A loop glutamate, with an aspartate beside it and an arginine close by, was the most distinctive residue of the site on the target, an MSP domain-containing protein from Bursaphelenchus.

Target sequence: MPPKAPTQEKLVPLIDVSPKSQKVAAAGGSFQLQLTSIADKPAAIRIKTSNNEFYRVKPVYQVIKPKEKKTLDVVRIPGPASKDKIIVQSMETREDEEPQDPFKAGCLPIEIHIEITAA

The starting design was a 73-residue minibinder: SEVEELLAGYSEEERRNYYYRKQSEMRGKMSKKARALFVRFLEENGLTFETFMRKYSKEEVNEIKEEIKREAQ

Structure prediction before any mutation:
């Protein structure tokens, strides 16, 4: 018997990230993003950017446990004005994994896009 | 394929949510060693989890899972 198609319930993200958009000087600057657990299981985090030349992020990998908040530091390298993204990927993880382990080849993470305007 | 029929009429987001949930379910049932072997399988075959699920029938997925479990023991 084929199961009925999955319910229309939306995928519940593992974390919340704020702010959803950020302005920074194209000539350089820094800002922070706040990551907040909204799950009852640990979440592994990996950060990507749409423009790796002009952004440095710390940390690139981390784990957020239930009821935790974490900070992500972002530095803009001087460059031309642009519209960019910080991509915050998350996957459920377990105590027996390192933060990067869920993100090995073939993974399908949940993504949250943070819009960046460098002007 | 069976997955394509199951997901007929779903948006791209809904299809991705389905695959994410399947990935989470599958990873949740594997030992640490089995998860590493599964990652190796995906790497060796040039697959993402989504393309893995689309490529193989339900029976083939089960066979692959059982082989990995045996190797992980």
């Amino acid at each position: 018997m084929p199961p009925k198609a999955p319910t229309q319930e939306k995928l519940v993200p593992l974390i919340d990230v704020s702010p959803k958009s950020q302005k920074v000087a194209a000539a350089g600057g820094s800002f922070q993003l706040q990551l907040t657990s909204i799950a009852d299981k640990p979440a592994a985090i990996r950060i990507k950017t749409s423009n790796n030349e002009f952004y440095r992020v710390k940390p690139v990998y981390q784990v957020i446990k239930p009821k935790e908040k974490k900070t992500l530091d972002v530095v803009r390298i001087p460059g031309p004005a642009s519209k960019d993204k910080i991509i915050v990927q998350s996957m459920e993880t377990r105590e027996d994994e390192e933060p990067q382990d869920p993100f090995k080849a073939g993974c399908l993470p949940i993504e949250i896009h943070i819009e960046i305007t460098a002007a | 394929s069976e997955v394509e029929e199951l997901l007929a009429g779903y948006s791209e987001e809904e299809r991705r949510n389905y695959y994410y949930r399947k990935q989470s379910e599958m990873r949740g049932k594997m030992s640490k060693k089995a998860r590493a072997l599964f990652v190796r399988f995906l790497e060796e075959n040039g697959l993402t989890f989504e393309t893995f699920m689309r490529k193989y029938s339900k029976e083939e997925v089960n066979e692959i899972k059982e082989e990995i479990k045996r190797e992980a023991q």

That glutamate, target Glu97, formed salt bridges with binder Arg27 in helix 2 and Arg35 in helix 3. Helix 2 also covered the target's hydrophobic Leu11, Met91, Leu108 and Ile110. Each trial made substitutions in the running best, initially this starting binder. All structures and binding outcomes here were computed, and none was measured.

## Trial 1

Lysine 22 to histidine, glycine 28 to glutamine and valine 39 to isoleucine were together predicted to weaken binding. Binder position 28, in helix 2, lost its backbone hydrogen bond to target Arg94. Position 39 still lay against target Lys104, and position 22 had no lasting contact either way. No single cause was isolated.

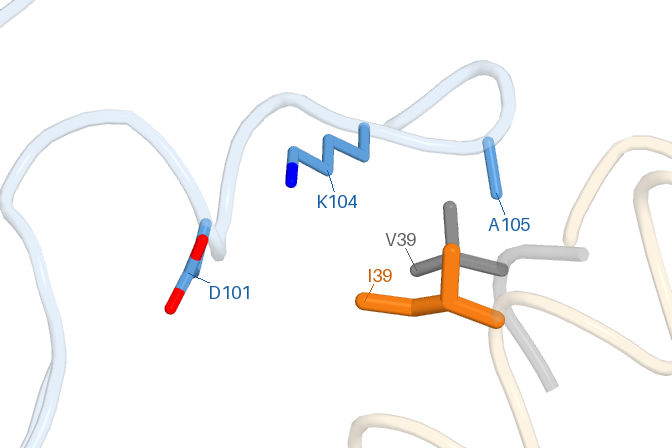
Valine 39 (gray) to isoleucine (orange), with target Asp101, Lys104 and Ala105 in blue. Here and below, any dashes link polar atoms that lie close in one sampled model; only those that persist from model to model count as bonds in the text.

## Trial 2

With leucine 6 to glutamine and arginine 27 to alanine, the modelled interface deteriorated sharply, and the binder could not be placed reliably. Binder Leu6 had rested on target Ala5 and Pro6. Alanine could not reproduce the Arg27 salt bridge to target Glu97, so both packing and charge pairing may have suffered.

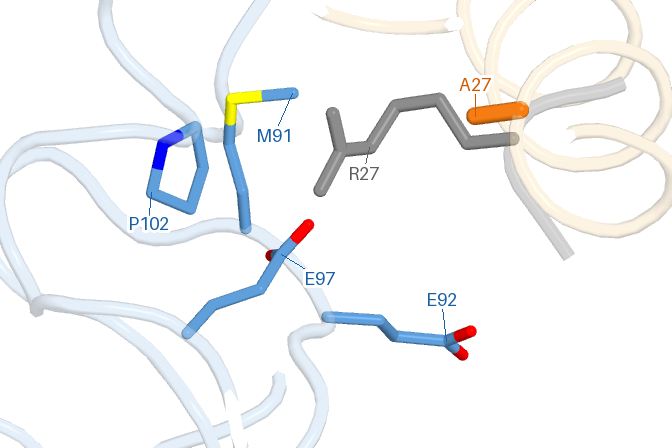
Arginine 27 to alanine, beside target Glu97 and Pro102.

## Trial 3

Asparagine 17 to glutamine, arginine 27 to isoleucine and valine 39 to isoleucine left the design far less likely to bind, by the model. No dependable complex emerged. Isoleucine at 27 offered more bulk than alanine but still no charge for target Glu97, a plausible reason.

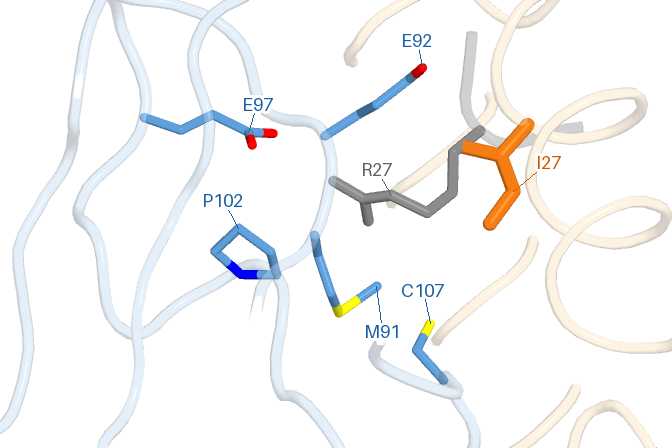
Arginine 27 to isoleucine, near target Met91, Glu97 and Pro102.

## Trial 4

Serine 31 to glutamine and glutamate 50 to methionine were predicted to weaken binding greatly, and the docking became uncertain. The binder's loop residue Ser31 had lacked a stable partner, and its Glu50 had only grazed target Leu108, so the contacts did not explain this.

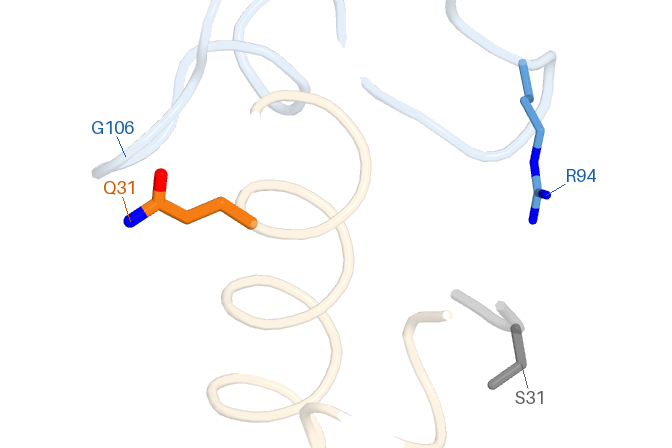
Serine 31 to glutamine, overlaid on the earlier pose, with target Arg94 and Gly106.

## Trial 5

Arginine 35 to leucine with threonine 48 to aspartate left predicted binding about level, and neither was kept. Position 35 gave up salt bridges to target Asp96 and Glu97, but traded a like-charge encounter with target Arg94 for packing against it, which may have compensated. Position 48 stayed on target Gly106.

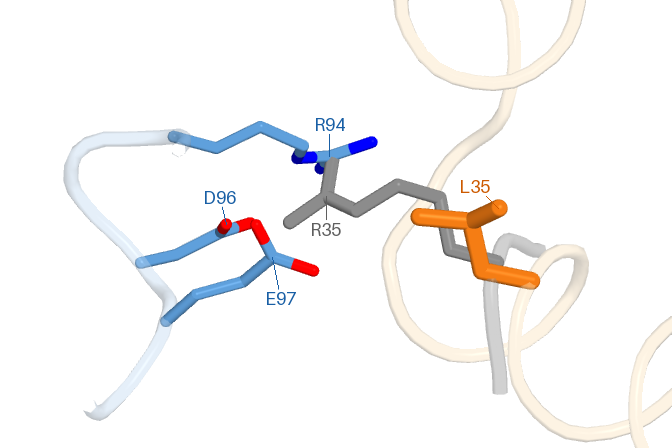
Arginine 35 to leucine, among target Arg94, Asp96 and Glu97.

## Trial 6

After tyrosine 18 to glutamine, lysine 32 to serine and glutamate 43 to phenylalanine, the modelled interface deteriorated severely, with no trustworthy arrangement. The original residues had touched target Pro6, Asp96 and Ala105 respectively. Serine was perhaps too short to keep the lysine's hydrogen bond to the target Asp96 backbone.

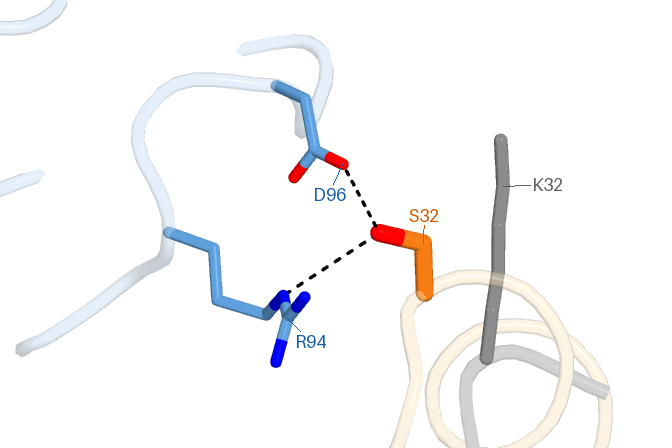
Lysine 32 to serine, beside target Arg94 and Asp96.

## Trial 7

By the model, glutamine 23 to proline and glutamate 50 to asparagine made the design much less likely to bind. Its placement was unresolved. Binder Gln23 had lain against target Met91 and hydrogen-bonded to the target Leu108 backbone. Proline lacked a hydrogen-bond donor and probably distorted helix 2 as well.

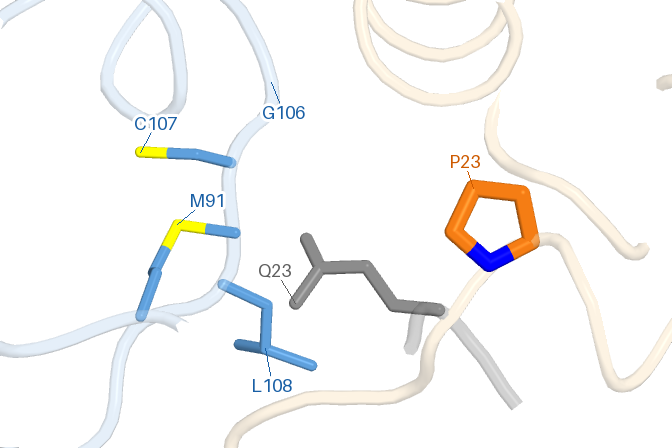
Glutamine 23 to proline, overlaid on the earlier pose, with target Met91 and Leu108.

## Trial 8

Glutamate 14 to aspartate and tyrosine 20 to leucine, both in helix 2, were predicted to weaken binding substantially. No convincing pose remained. Binder Glu14 had merely brushed target Gln8, whereas Tyr20 had spanned target Leu11 and Ile110, a surface that leucine may have been too small to cover.

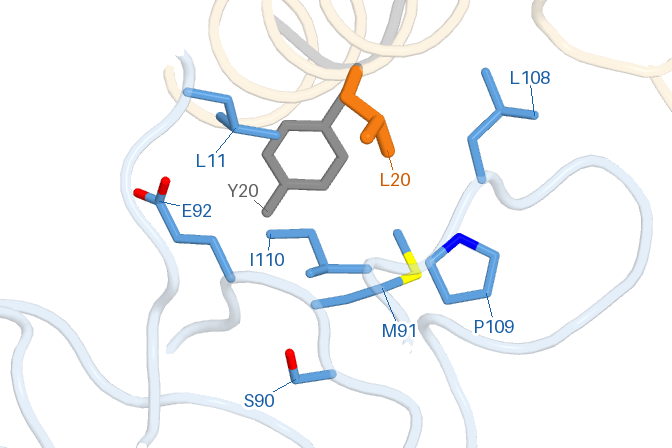
Tyrosine 20 to leucine, near target Leu11, Met91 and Ile110.

## Trial 9

Tyrosine 20 to phenylalanine came with arginine 27 to lysine, and the modelled interface deteriorated drastically. The complex was uncertain even though the ring and the positive charge were both preserved. This suggested a need for the tyrosine hydroxyl, for arginine's longer reach and flat guanidinium group, or for both.

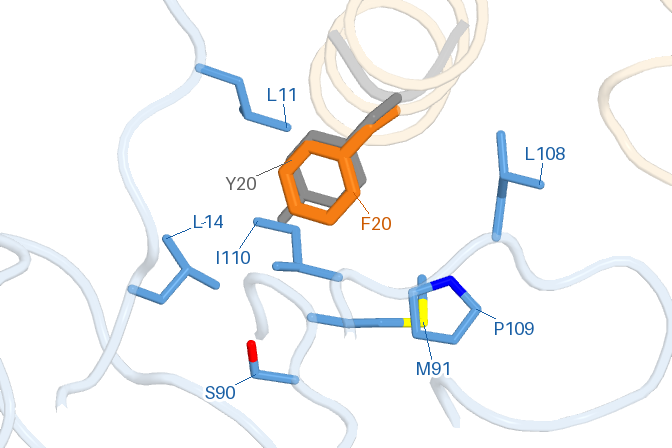
Tyrosine 20 to phenylalanine, near target Leu11, Met91 and Ile110.

## Trial 10

Leucine 6 to isoleucine, glutamate 13 to phenylalanine and glutamate 50 to tyrosine made the design less likely to bind, by the model. In helix 1, position 6 let go of target Ala5 and Pro6, while binder Lys32 lost its packing on target Asp96. These losses apparently outweighed new packing between binder Tyr50 and target Leu108. Position 13 remained unengaged.

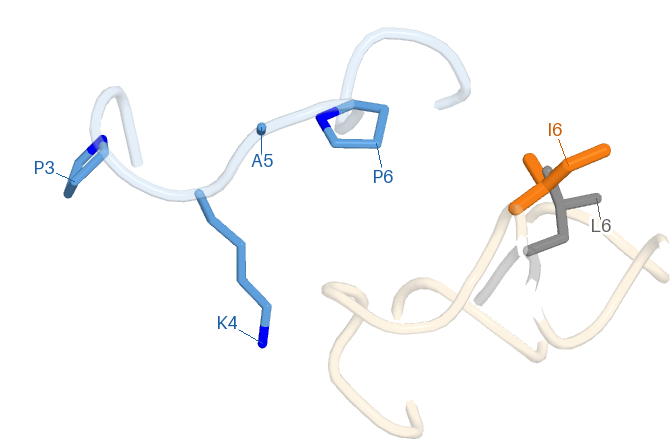
Leucine 6 to isoleucine, beside target Ala5 and Pro6.

## Trial 11

Tyrosine 10 to leucine, arginine 16 to methionine and phenylalanine 49 to leucine were predicted to weaken binding severely, leaving no reliable pose. Binder Tyr10 and Arg16 had hydrogen-bonded to the target backbone at Pro6 and Pro109. Their nonpolar replacements could not do so, which probably contributed.

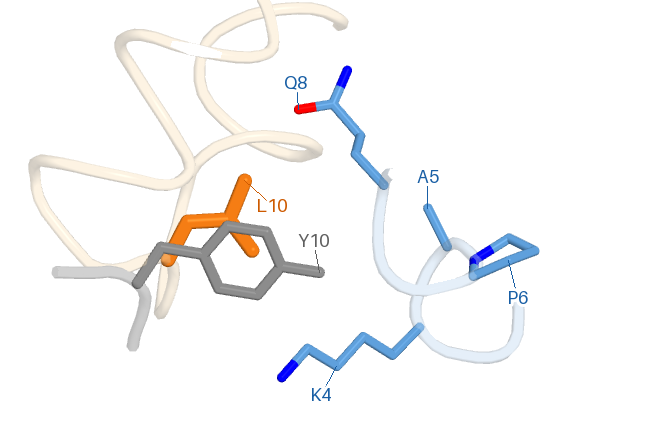
Tyrosine 10 to leucine, with target Ala5, Pro6 and Gln8.

## Trial 12

With glutamine 23 to methionine, glutamate 43 to leucine and glutamate 50 to methionine, the modelled interface deteriorated. Binder Met23 touched target Met91 and Cys107 but lacked the hydrogen bond to target Leu108, and position 43 lost target Ala105. Added packing, including binder Met50 against target Leu108, seemed not to make up the difference.

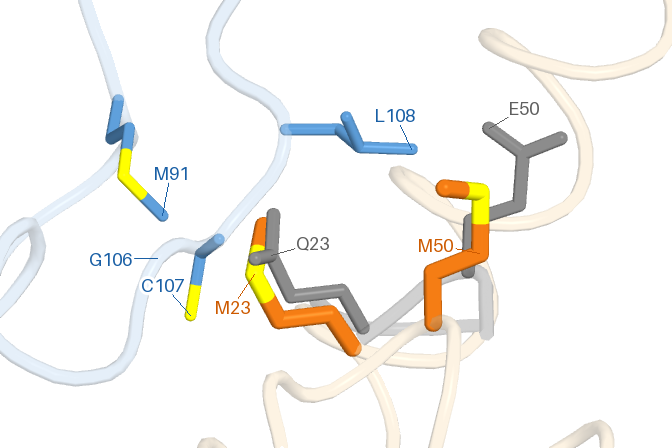
Glutamine 23 and glutamate 50, each to methionine, with target Met91, Cys107 and Leu108.

## Trial 13

Asparagine 17 to alanine and glycine 28 to glutamine were predicted to strengthen binding, and this variant became the running best. Where binder Asn17 had touched only target Leu11, alanine also met Glu9 and Lys10. Binder Tyr10 and Glu14 gained target Thr7, and binder Tyr18 gained target Glu9.

The small, helix-favoring alanine plausibly let this target loop settle closer. Binder Gln28 made only glancing contact and had also appeared in trial 1, so it seemed the less likely source, though neither substitution was tested alone.

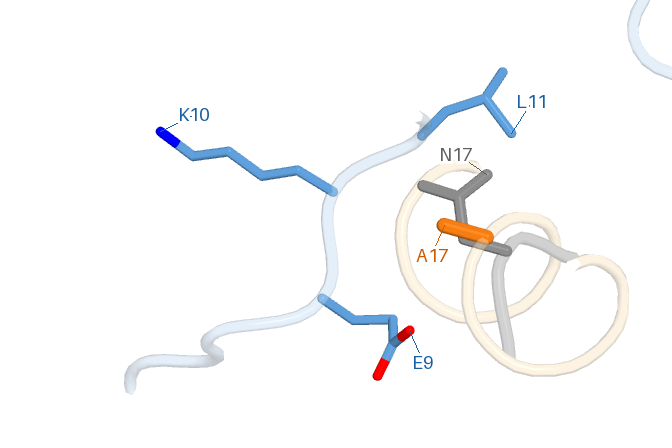
Asparagine 17 to alanine, beside target Glu9, Lys10 and Leu11.

## Trial 14

After glutamine 23 to phenylalanine, glutamate 43 to glutamine and lysine 58 to arginine, the modelled interface improved, and all three were carried forward. Binder Phe23 gave up the hydrogen bond to target Leu108 and lay against target Met91, Ala105 and Cys107. Its broad, rigid ring may have filled this patch better than methionine had.

The backbone hydrogen bond of binder Phe49 shifted from target Gly106 to Ala105. Binder Gln43 only skimmed target Lys104, and binder Arg58 had no persistent contact.

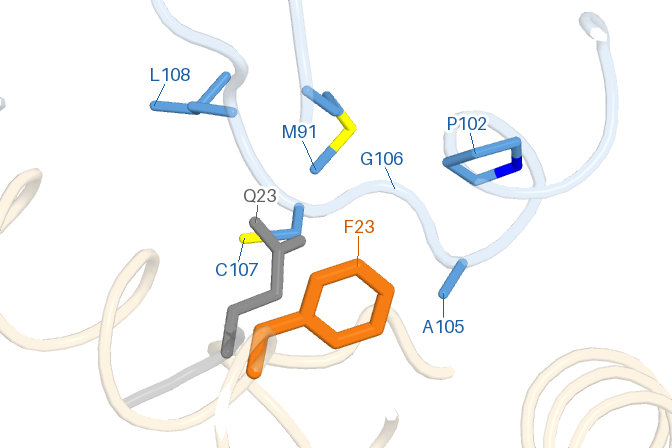
Glutamine 23 to phenylalanine, among target Met91, Ala105 and Cys107.

## Trial 15

Arginine 27 to phenylalanine and alanine 36 to lysine made the design far less likely to bind than the new running best, by the model. The ring still touched target Pro102, but the salt bridge to target Glu97 and the backbone hydrogen bond to target Arg94 disappeared. A new salt bridge from binder Lys36 to target Asp101 evidently did not compensate.

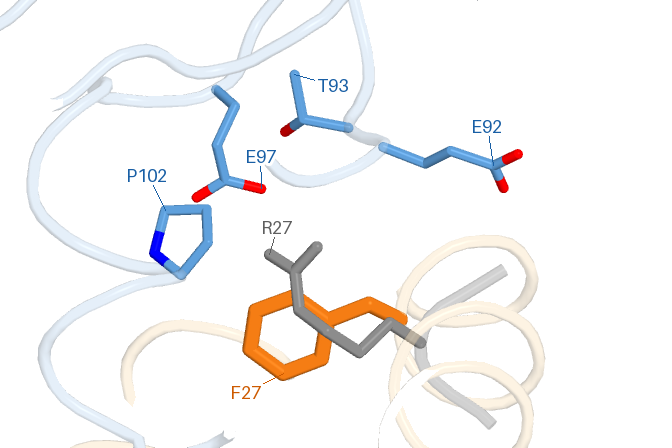
Arginine 27 to phenylalanine, beside target Glu97 and Pro102.

## Trial 16

Glutamate 14 to aspartate with arginine 27 to phenylalanine was predicted to weaken binding greatly. Binder Phe27 touched target Glu97 without pairing with its charge, and position 14 moved from target Thr7 to Gln8. As in the preceding trial, binder Ala17 lost target Glu9 and Lys10, hinting at a shift along helix 2.

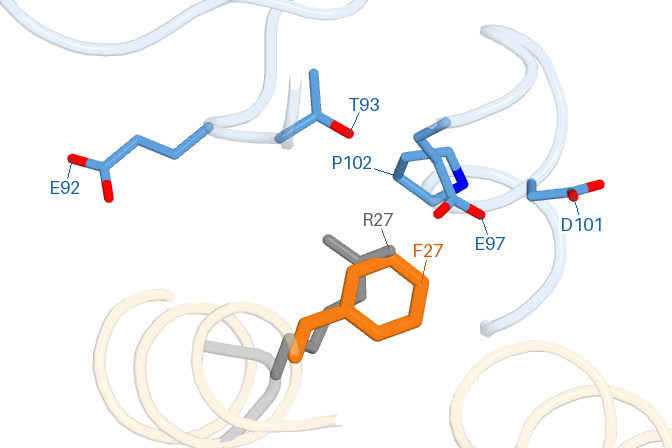
Arginine 27 to phenylalanine, with target Glu92, Glu97 and Pro102.

## Trial 17

When arginine 27 to phenylalanine was paired with valine 39 to isoleucine, the modelled interface deteriorated sharply. Binder Ile39 added packing on target Asp101, but the salt bridge from position 27 was again missing. The same result with three different companion substitutions pointed to the arginine's loss as the likely cause.

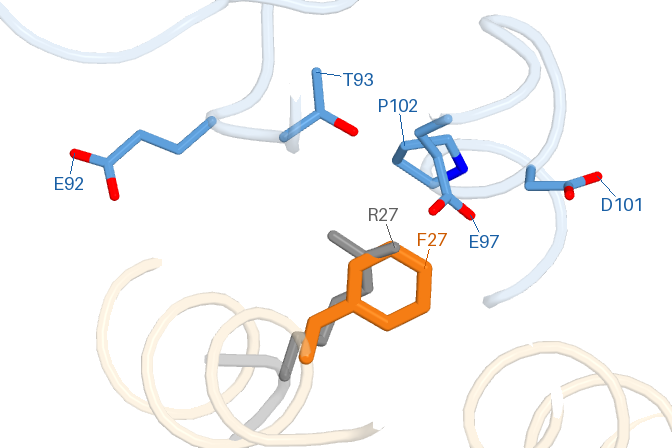
Arginine 27 to phenylalanine, near target Glu97, Asp101 and Pro102.

## Trial 18

By the model, tyrosine 20 to arginine and arginine 35 to valine left the design much less likely to bind. Binder Tyr20 had covered target Leu11, Met91 and Ile110 and hydrogen-bonded to the target Glu92 backbone. Arginine kept only Ile110 of these, turning toward target Leu108 and Pro109.

Binder Val35 lost the salt bridges to target Asp96 and Glu97. Since trial 5 had tolerated that loss, position 20 seemed the likelier cause.

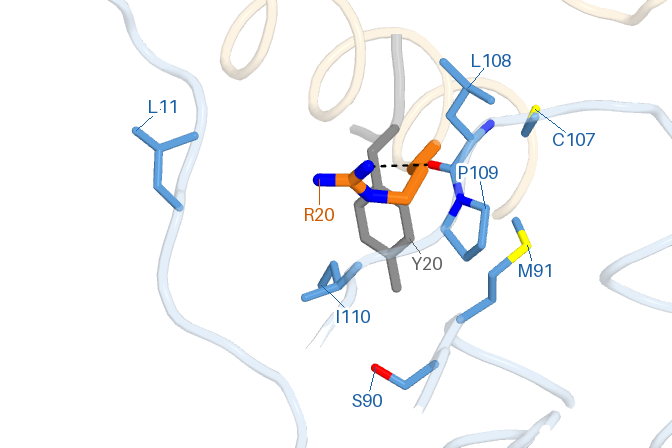
Tyrosine 20 to arginine, among target Leu11, Met91, Leu108 and Ile110.

## Trial 19

Arginine 21 to glutamine and phenylalanine 23 to glutamine were predicted to weaken binding. Position 21 lost a salt bridge to target Glu9. Position 23 regained its hydrogen bond to target Leu108 but left target Ala105 and Cys107. This fitted a preference for the ring, although the lost charge pair could also have been responsible.

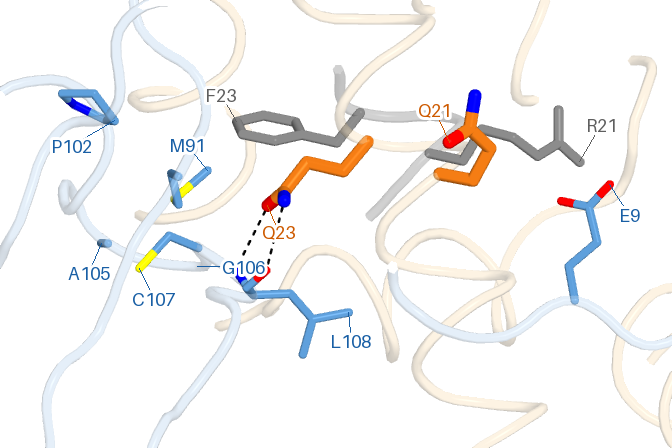
Phenylalanine 23 and arginine 21, each to glutamine, with target Glu9, Met91 and Leu108.

## The design and the site

The best design overall came from trial 14 and was, by the model, far more likely to bind than the start. It carried asparagine 17 to alanine, glutamine 23 to phenylalanine, glycine 28 to glutamine, glutamate 43 to glutamine and lysine 58 to arginine.

Final sequence: SEVEELLAGYSEEERRAYYYRKFSEMRQKMSKKARALFVRFLQENGLTFETFMRKYSREEVNEIKEEIKREAQ

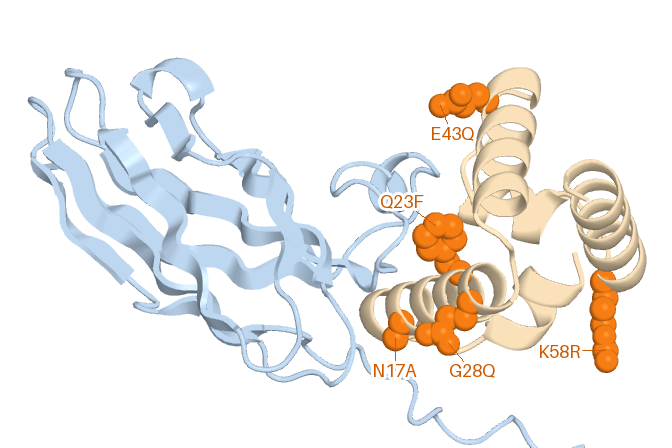
The final complex, with the target pale blue, the binder pale orange and the substituted side chains as orange spheres.

Because substitutions always came in groups, the preference at each position remained an inference. The predictions favored an interface carried by binder helix 2: a small residue at 17 against target Glu9 to Leu11, tyrosine at 20 for both packing and hydrogen bonding, an aromatic ring at 23 against target Met91, Ala105 and Cys107, and arginine at 27 facing target Glu97. Around this core, binder Arg16, Lys32 and Phe49 held the target's backbone, while binder Arg21 and Arg35 paired with its acidic side chains.

The predictions disfavored proline within helix 2, and new peripheral contacts did not rescue designs that had lost central ones. Above all, they favored keeping binder Tyr20 and Arg27, since every variant that replaced either, even conservatively, was predicted to bind far more weakly.